# Fitting a nanobody to the PH domain of ADAP2

How does a binder grip a surface where charged, aromatic and backbone groups lie side by side? On this target, strands carry a tryptophan and arginines, while nearby loops present histidines and acidic side chains. Each polar group the binder covers gives up water and needs a partner in return, and each added atom needs room.

The target is the PH domain of rat Arf-GAP with dual PH domain-containing protein 2 (ADAP2), and the binder is a 124-residue nanobody. All structures and binding changes here come from computer prediction, with nothing measured in the lab.

Target sequence: PGDREGFLWKRGRDNSQFLRRRFVLLSREGLLKYYTKEEGKTPKAIINIKDLNATFQTEKIGHPHGLQITYRKEGQTRNLFVYHDSGKEIVDWFNALRAARL

Starting nanobody: QVKLEESGGGSVQTGGSLRLTCAASGRTSSIGSMGWFRQAPGKEREFVSGIGWSDGLAGYADSVKGRFTISRDNAKNTVDLQMNSLKPEDTAIYYCAAKVAVRPREEEVEVTYWGQGTQVTVSS

Modelled complex:
């Protein structure tokens, strides 16, 4: 499995509107990062892939091509809700995350 | 800047079928996806089905899988929802929605445009 980078629509704070965020998967390091600025160098979040699980989700996201990424941080369960306008793209993200976990 | 108009609602008995249509007009070039939500009295609006505008790939809420089919017509800027095997719990106002990317500042934001809704009533 290789690295992957791209943009996903991510639900913002307080279940607000979706915002376009850059996601970076570093397979060898086992990390998923995302950034709040398109050109930013400091990630908003860094998630250890062994601590996450991704599932397809439509109802909670309100979009046909979405993922619910559940992970633990400081003993708390957290959820990222992301989607892409392309169904193929979201499937490729799901597969990349799954492969990186193995 | 995107206008959505629903049609096709009405009353049917349990087991019946209806087909909803939503026509989009205005600045439709930036639509990323379209779909349907519904709201029953006293309940929150819930996702029913959606379809990616460019790739035509559909998704459905669990409660409607196998009974509802969404399709699109890019030339007419329409989406249809074919609703079969209707049940009383499908009774709701059905709203068409279009999701559009806009860039009001440095970041892109998703905006949802809504139709006025069309009533679907399924009797026992």
């Amino acid at each position: 499995p290789g690295d992957r980078e791209g943009f996903l629509w991510k639900r913002g704070r307080d279940n607000s509107q979706f915002l376009r965020r850059r996601f970076v998967l570093l397979s060898r390091e086992g990390l998923l990062k995302y950034y709040t600025k398109e050109e930013g160098k400091t990630p908003k979040a860094i998630i250890n892939i062994k601590d996450l699980n991704a599932t397809f989700q439509t109802e909670k996201i309100g979009h046909p091509h979405g993922l619910q990424i559940t992970y633990r941080k400081e003993g708390q369960t957290r959820n990222l809700f992301v989607y892409h306008d392309s169904g193929k793209e979201i499937v490729d993200w799901f597969n990349a995350l799954r492969a990186a976990r193995l | 800047q995107v206008k959505l108009e629903e049609s096709g609602g009405g009353s049917v008995q349990t087991g019946g079928s209806l087909r909803l249509t939503c026509a989009a007009s205005g600045r439709t070039s930036s639509i990323g996806s379209m779909g349907w939500f519904r709201q029953a009295p006293g309940k929150e609006r819930e996702f029913v089905s959606g379809i990616g505008w460019s790739d035509g790939l559909a998704g459905y809420a669990d409660s409607v899988k196998g009974r509802f089919t969404i399709s699109r017509d890019n030339a007419k800027n329409t989406v249809d929802l074919q609703m079969n095997s209707l049940k009383p719990e499908d009774t709701a106002i059905y709203y068409c929605a279009a999701k559009v990317a806009v860039r009001p500042r440095e970041e892109e934001v998703e905006v949802t445009y809504w139709g006025q809704g069309t009533q679907v009533t399924v009797s026992s």

Numbering runs sequentially along each chain and follows no antibody scheme. In the starting model, the nanobody's CDR3 lies along the target's W9 and Q17 to R21. Its framework, CDR1 and CDR2 meet the target's loop from T58 to H65 and the region around G87. Each trial makes one substitution in the parent, meaning the best design so far.

## 1. E107->S

The binder's E107, in CDR3, packs against target L19 and forms a salt bridge with R21. If E107->S is made, binding to the target is likely to be poorer. Serine only grazes target R21 and T36. It probably lacks both the reach to cover the leucine and the charge to hold the arginine, and the parent stays.

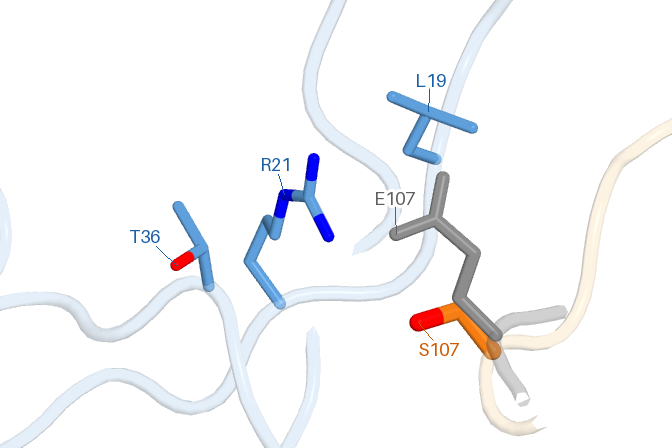
E107->S near target L19, R21 and T36, with the old side chain gray, the new one orange and target residues blue. These views use one predicted model apiece and draw its polar contacts as dashes; the text follows the consensus of the predictions, so the two can differ.

## 2. S33->D

Here S33->D is examined, at a CDR1 serine that hydrogen-bonds to target H63 and rests against it. Predicted binding is diminished, so serine stays. Aspartate keeps the hydrogen bond and packs on target P64, but it brings a negative charge close to target D85. Repulsion between the carboxylates is the likely cost.

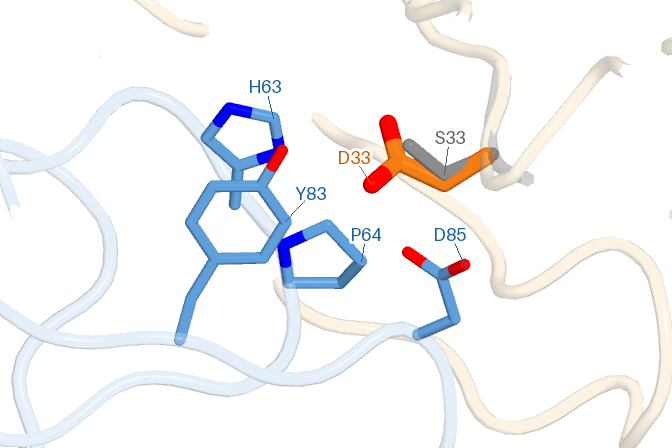
S33->D with target H63, P64, Y83 and D85.

## 3. R103->F

The binder's R103, in CDR3, makes a salt bridge with target E38. With R103->F in place, the binder is predicted to underperform the parent by a wide margin, and arginine is retained. No reliable pose emerges, so the new contacts are unknown. Losing the charge pair may matter, as may placing a hydrophobic ring in polar surroundings.

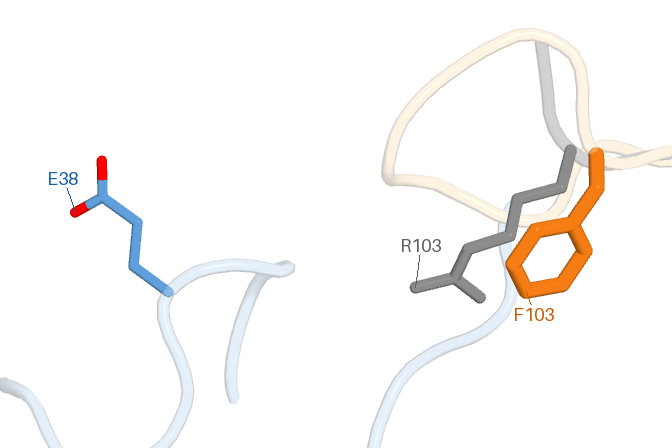
R103->F with target E38.

## 4. G32->R

G32 in CDR1 lies just within reach of target D85. The likely effect of G32->R is that binding gets weaker. Arginine does form a salt bridge with D85, but binder F37 and F47 lose their packing on target G62 and H63, and binder L57 loses its backbone hydrogen bond to H65. The new charge pair seems to come at the expense of the wider fit, and glycine stays.

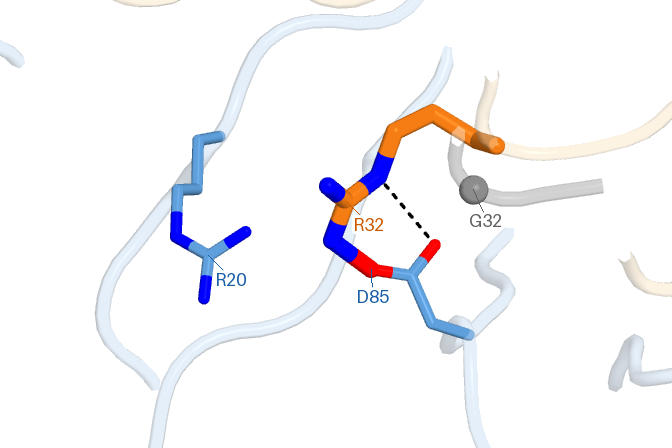
G32->R with target R20 and D85.

## 5. K99->Y

K99, at the base of CDR3, makes only glancing contact with target G62, H63 and Y83. In the event of K99->Y, predicted affinity increases. Tyrosine packs against G62 and H63 and hydrogen-bonds to the G62 backbone, while binder S33 gains a hydrogen bond to target D85. A rigid ring with a polar tip probably fills this space better than a flexible lysine. This variant becomes the parent.

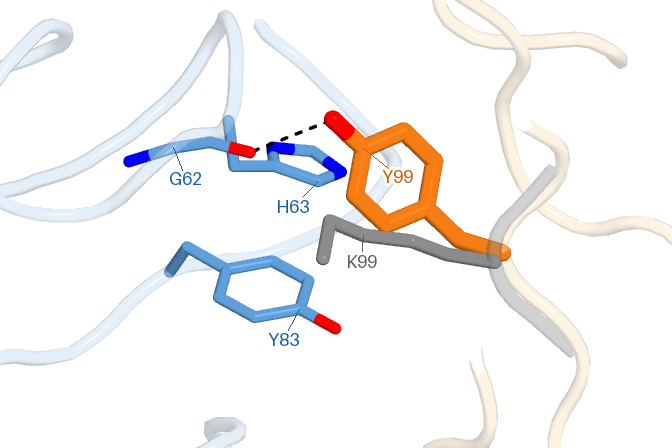
K99->Y with target G62, H63 and Y83.

## 6. E108->I

The binder's E108, in CDR3, packs on target W9 and R20, and holds R20 through both a salt bridge and a backbone-to-backbone hydrogen bond. Benchmarked against the parent, the E108->I variant ranks higher for predicted binding. The salt bridge goes, while the packing and backbone bond remain. Isoleucine plausibly suits the tryptophan ring and the arginine's hydrocarbon stem, and its branched shape favors an extended backbone. The substitution is carried forward.

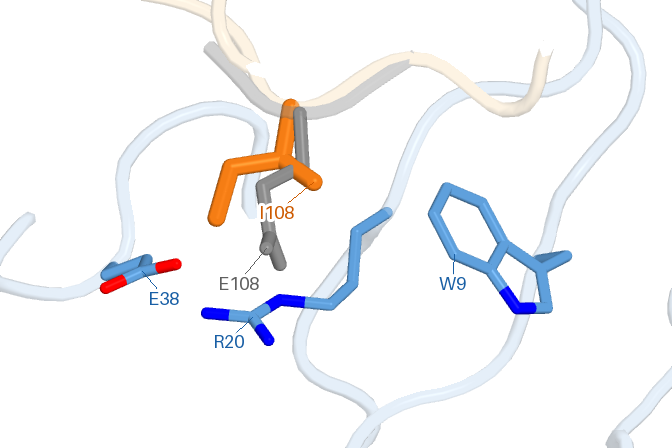
E108->I with target W9, R20 and E38.

## 7. I51->F

I51 in CDR2 only brushes target P64. If I51->F is made, binding is likely to be poorer. Phenylalanine comes no closer to engaging P64. Elsewhere, binder D55 gains contacts with target S86 and K88, and binder E107 slips off L19. The local contacts do not explain the decline, which may be indirect, and the parent is unchanged.

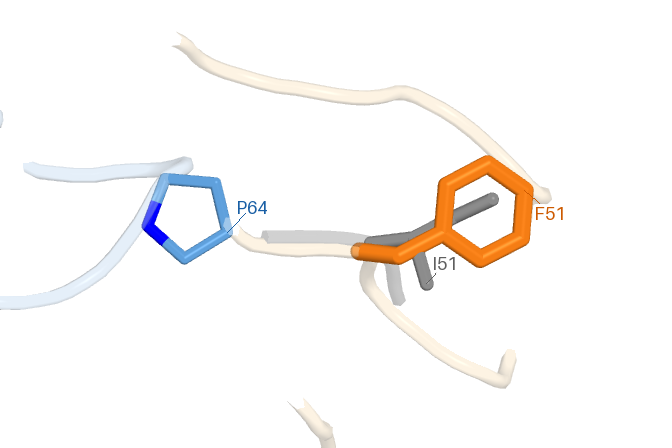
I51->F with target P64.

## 8. G50->R

Here G50->R is examined, at a CDR2 glycine that also sits at the fringe of target P64. Predicted binding is greatly diminished, and glycine is kept. The complex cannot be modelled with confidence. One possible reading is that a long, charged side chain has no room against this target loop.

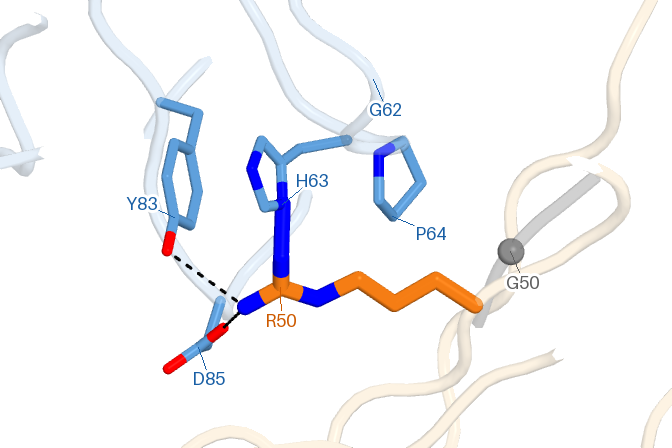
G50->R with target G62, H63, P64, Y83 and D85.

## 9. G52->N

G52 in CDR2 has marginal contact with target H65 and D85. With G52->N in place, the binder is predicted to fall far behind the parent. Asparagine packs on D85 and hydrogen-bonds to its backbone. However, binder S33 loses its bond to D85 and its packing on H63, and binder F37 leaves target G62. The added side chain appears to displace more useful contacts, so it is dropped.

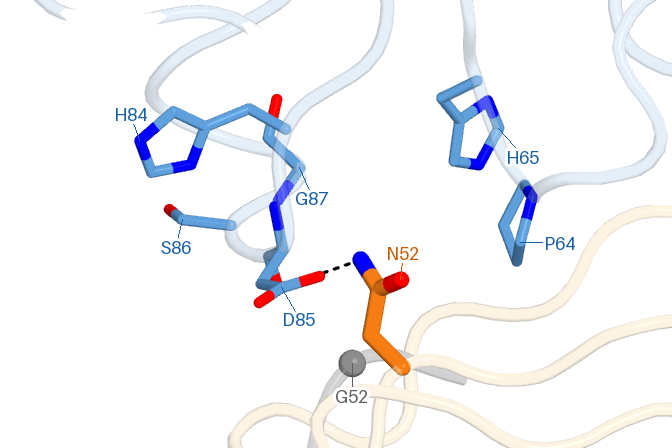
G52->N with target P64, H65, H84, D85, S86 and G87.

## 10. L57->P

The binder's L57, in CDR2, packs on target G87 and K88, and its backbone hydrogen-bonds to H65. The likely effect of L57->P is that binding gets much weaker. Proline keeps the bond and packs on H65 and G87, but no longer on K88. Binder S33 lets go of target H63, and binder D55 loses its bond to G87. Proline's constrained ring may reshape CDR2, and leucine stays.

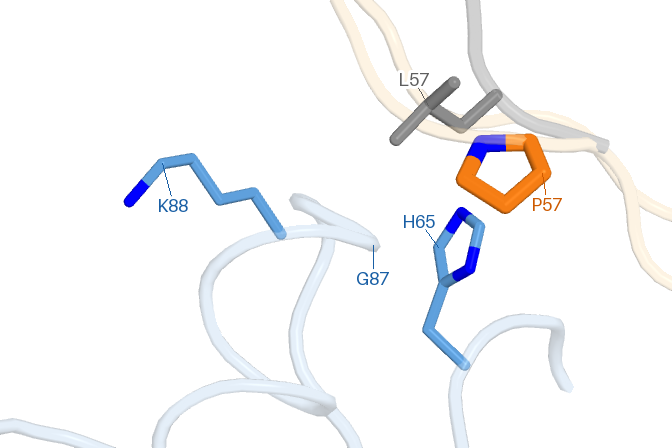
L57->P with target H65, G87 and K88.

## 11. V109->G

V109 in CDR3 rests against target Q17 and L19. In the event of V109->G, affinity will probably drop sharply. Glycine merely skims these residues and target W9 and F18, and binder S33 stops packing on H63. Removing the side chain likely costs nonpolar contact and loosens a stretch that pairs with the target's backbone. The parent stands.

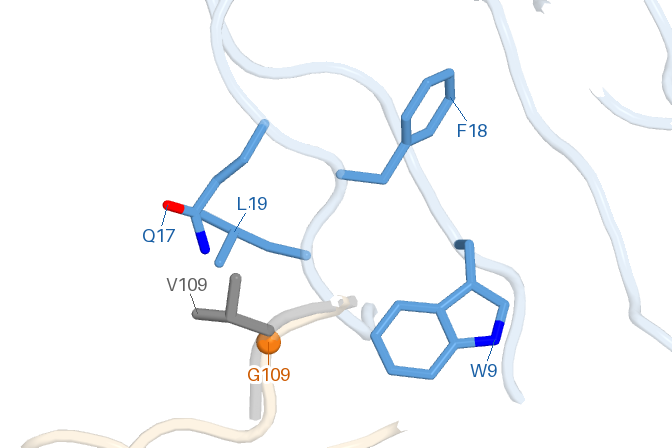
V109->G with target W9, Q17, F18 and L19.

## 12. A58->L

A58 in CDR2 lightly touches target P64 and H65. Benchmarked against the parent, the A58->L variant ranks far lower for predicted binding and is set aside. It has no dependable pose, so any explanation is tentative. Leucine may be too bulky beside the backbone bond between binder L57 and target H65.

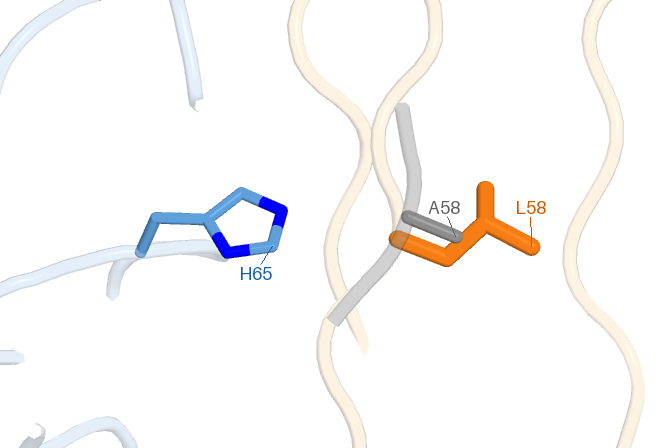
A58->L with target H65.

## 13. G32->R

This CDR1 substitution returns in a parent that now carries Y99 and I108, with G32 still at the edge of target D85. If G32->R is made here, binding is likely to be much poorer. Arginine pairs with D85 and packs on target W9, but binder S33 loses its contacts with both H63 and D85. In both backgrounds the salt bridge seems to disturb the hold on the H63 loop, and glycine remains.

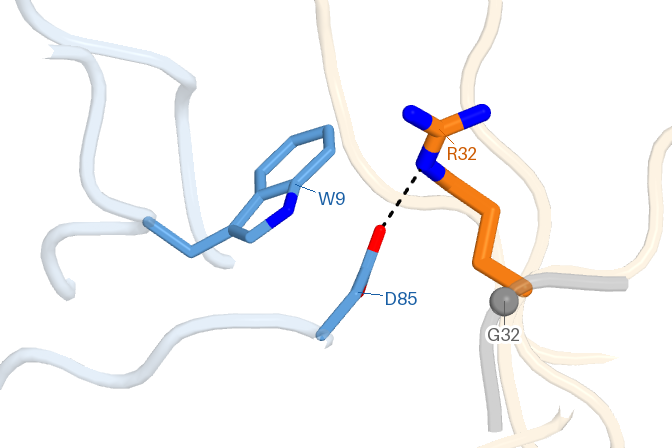
G32->R with target W9 and D85.

## 14. G52->S

Here G52->S is examined, placing a smaller side chain than asparagine at the CDR2 glycine bordering target H65 and D85. Predicted binding is strongly diminished. Serine bonds to the D85 backbone, and the same binder S33 and F37 contacts vanish as with asparagine. The shared pattern suggests that even a small polar side chain upsets the fit, so the parent keeps glycine.

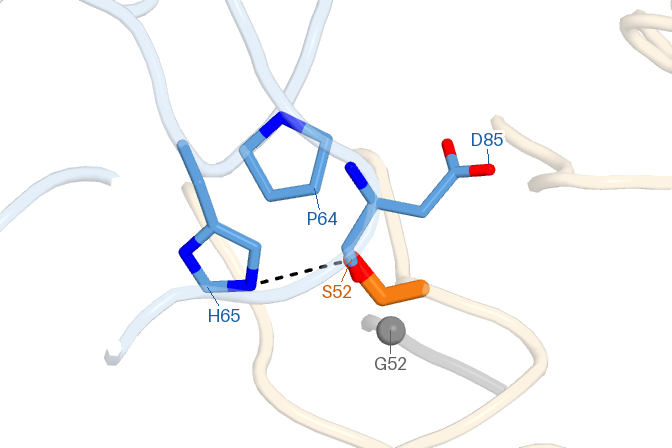
G52->S with target P64, H65 and D85.

## 15. Y99->N

The binder's Y99 lies against target H63 and hydrogen-bonds to the G62 backbone. With Y99->N in place, the binder is predicted to underperform the parent badly. Asparagine packs on H63 and bonds to it instead of G62, while binder S33 loses H63 and D85. New salt bridges from binder R103 and E106 to target E38 and K37 do not compensate. Tyrosine is kept, its ring and reach apparently supplying what neither lysine nor asparagine can.

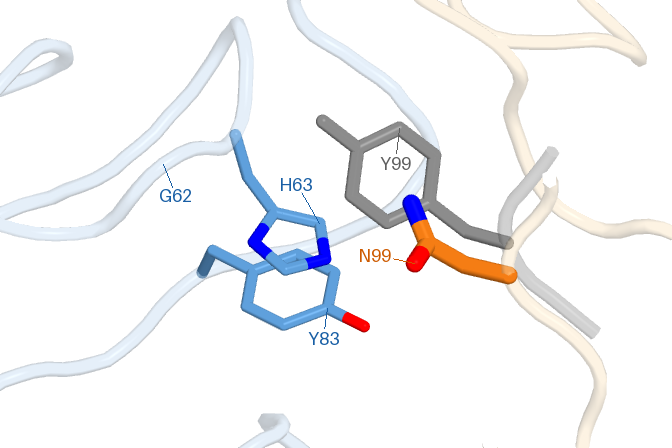
Y99->N with target G62, H63 and Y83.

## 16. V109->T

The binder's V109 covers target Q17 and L19, and threonine replaces one of its methyl groups with a hydroxyl. The likely effect of V109->T is that binding gets weaker. Packing on L19 survives, but that on Q17 is lost. The setback is smaller than with glycine, suggesting that shape and nonpolar surface both count. Valine stays.

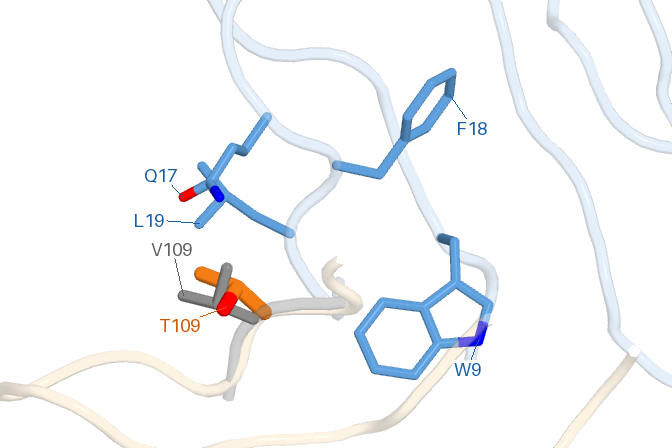
V109->T with target W9, Q17, F18 and L19.

## 17. E107->G

The binder's E107 still lies on target L19 and pairs with R21. In the event of E107->G, affinity will probably decrease steeply. Glycine makes no lasting contact with the target and may also loosen CDR3. Together with the serine result, this points to a need for glutamate's length, its charge or both, and the parent is retained.

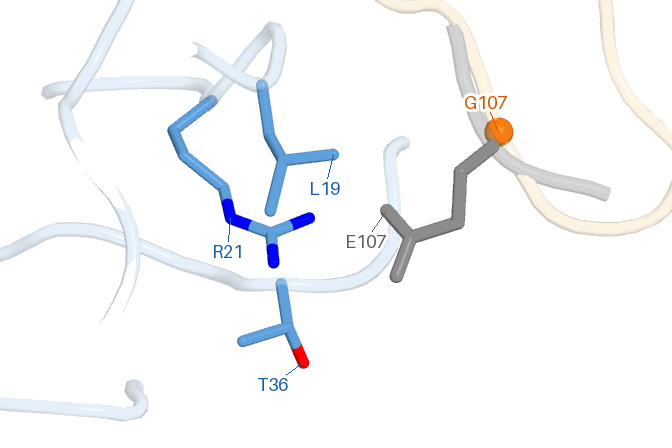
E107->G with target L19, R21 and T36.

## 18. E110->A

E110 in CDR3 packs on target W9 and F18 and shares a backbone-to-backbone hydrogen bond with F18. Benchmarked against the parent, the E110->A variant ranks higher for predicted binding and replaces it. Alanine keeps the backbone bond and the W9 contact, although its packing on F18 goes, as does that of binder S33 on target H63. No new contact explains the gain. Alanine may simply avoid the cost of stripping water from a carboxylate among aromatic rings.

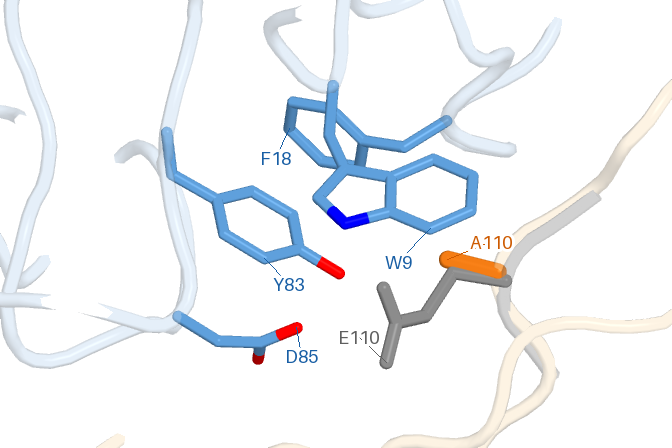
E110->A with target W9, F18, Y83 and D85.

## The resulting design

The best design combines K99->Y, E108->I and E110->A. Its predicted binding is far better than that of the starting nanobody, and its interface is modelled with confidence.

Final sequence: QVKLEESGGGSVQTGGSLRLTCAASGRTSSIGSMGWFRQAPGKEREFVSGIGWSDGLAGYADSVKGRFTISRDNAKNTVDLQMNSLKPEDTAIYYCAAYVAVRPREEIVAVTYWGQGTQVTVSS

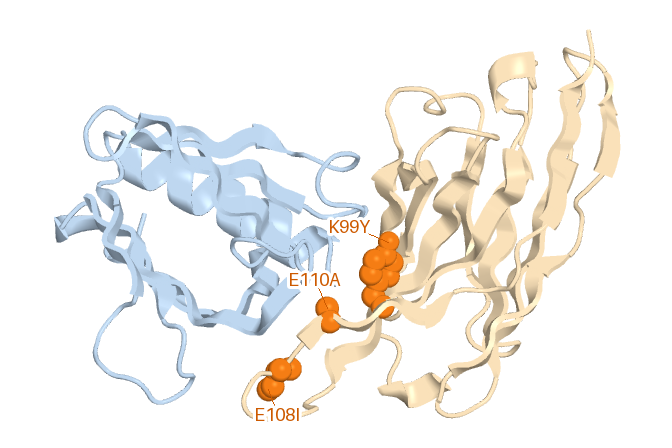
The whole final complex, with the target pale blue, the binder pale orange and side chains that differ from the start as orange spheres.

## What this target wants from a binder

Along the target's strands, the predictions favor backbone pairing supported by nonpolar side chains. Binder I108 and A110 hydrogen-bond to the backbones of target R20 and F18 and both pack on W9, while binder V109 covers Q17 and L19. Glutamate is favored at binder position 107, where it meets target L19 and R21. Arginine is preferred to phenylalanine at 103, though its salt bridge to target E38 is absent from the final model.

At the target's G62 to H65 loop, the predictions favor tyrosine at binder position 99 and a neutral serine at 33, which bonds to target H63 and D85. Leucine is preferred to proline at 57, against target G87 and K88. Framework F37 and F47 also pack on this loop, but neither is varied here.

The changes to avoid are added bulk at binder G32, G50, I51, G52 and A58, a negative charge at 33, and shortened side chains at 99, 107 and 109. A new salt bridge or hydrogen bond does not ensure better predicted binding, so judge each one by what it displaces.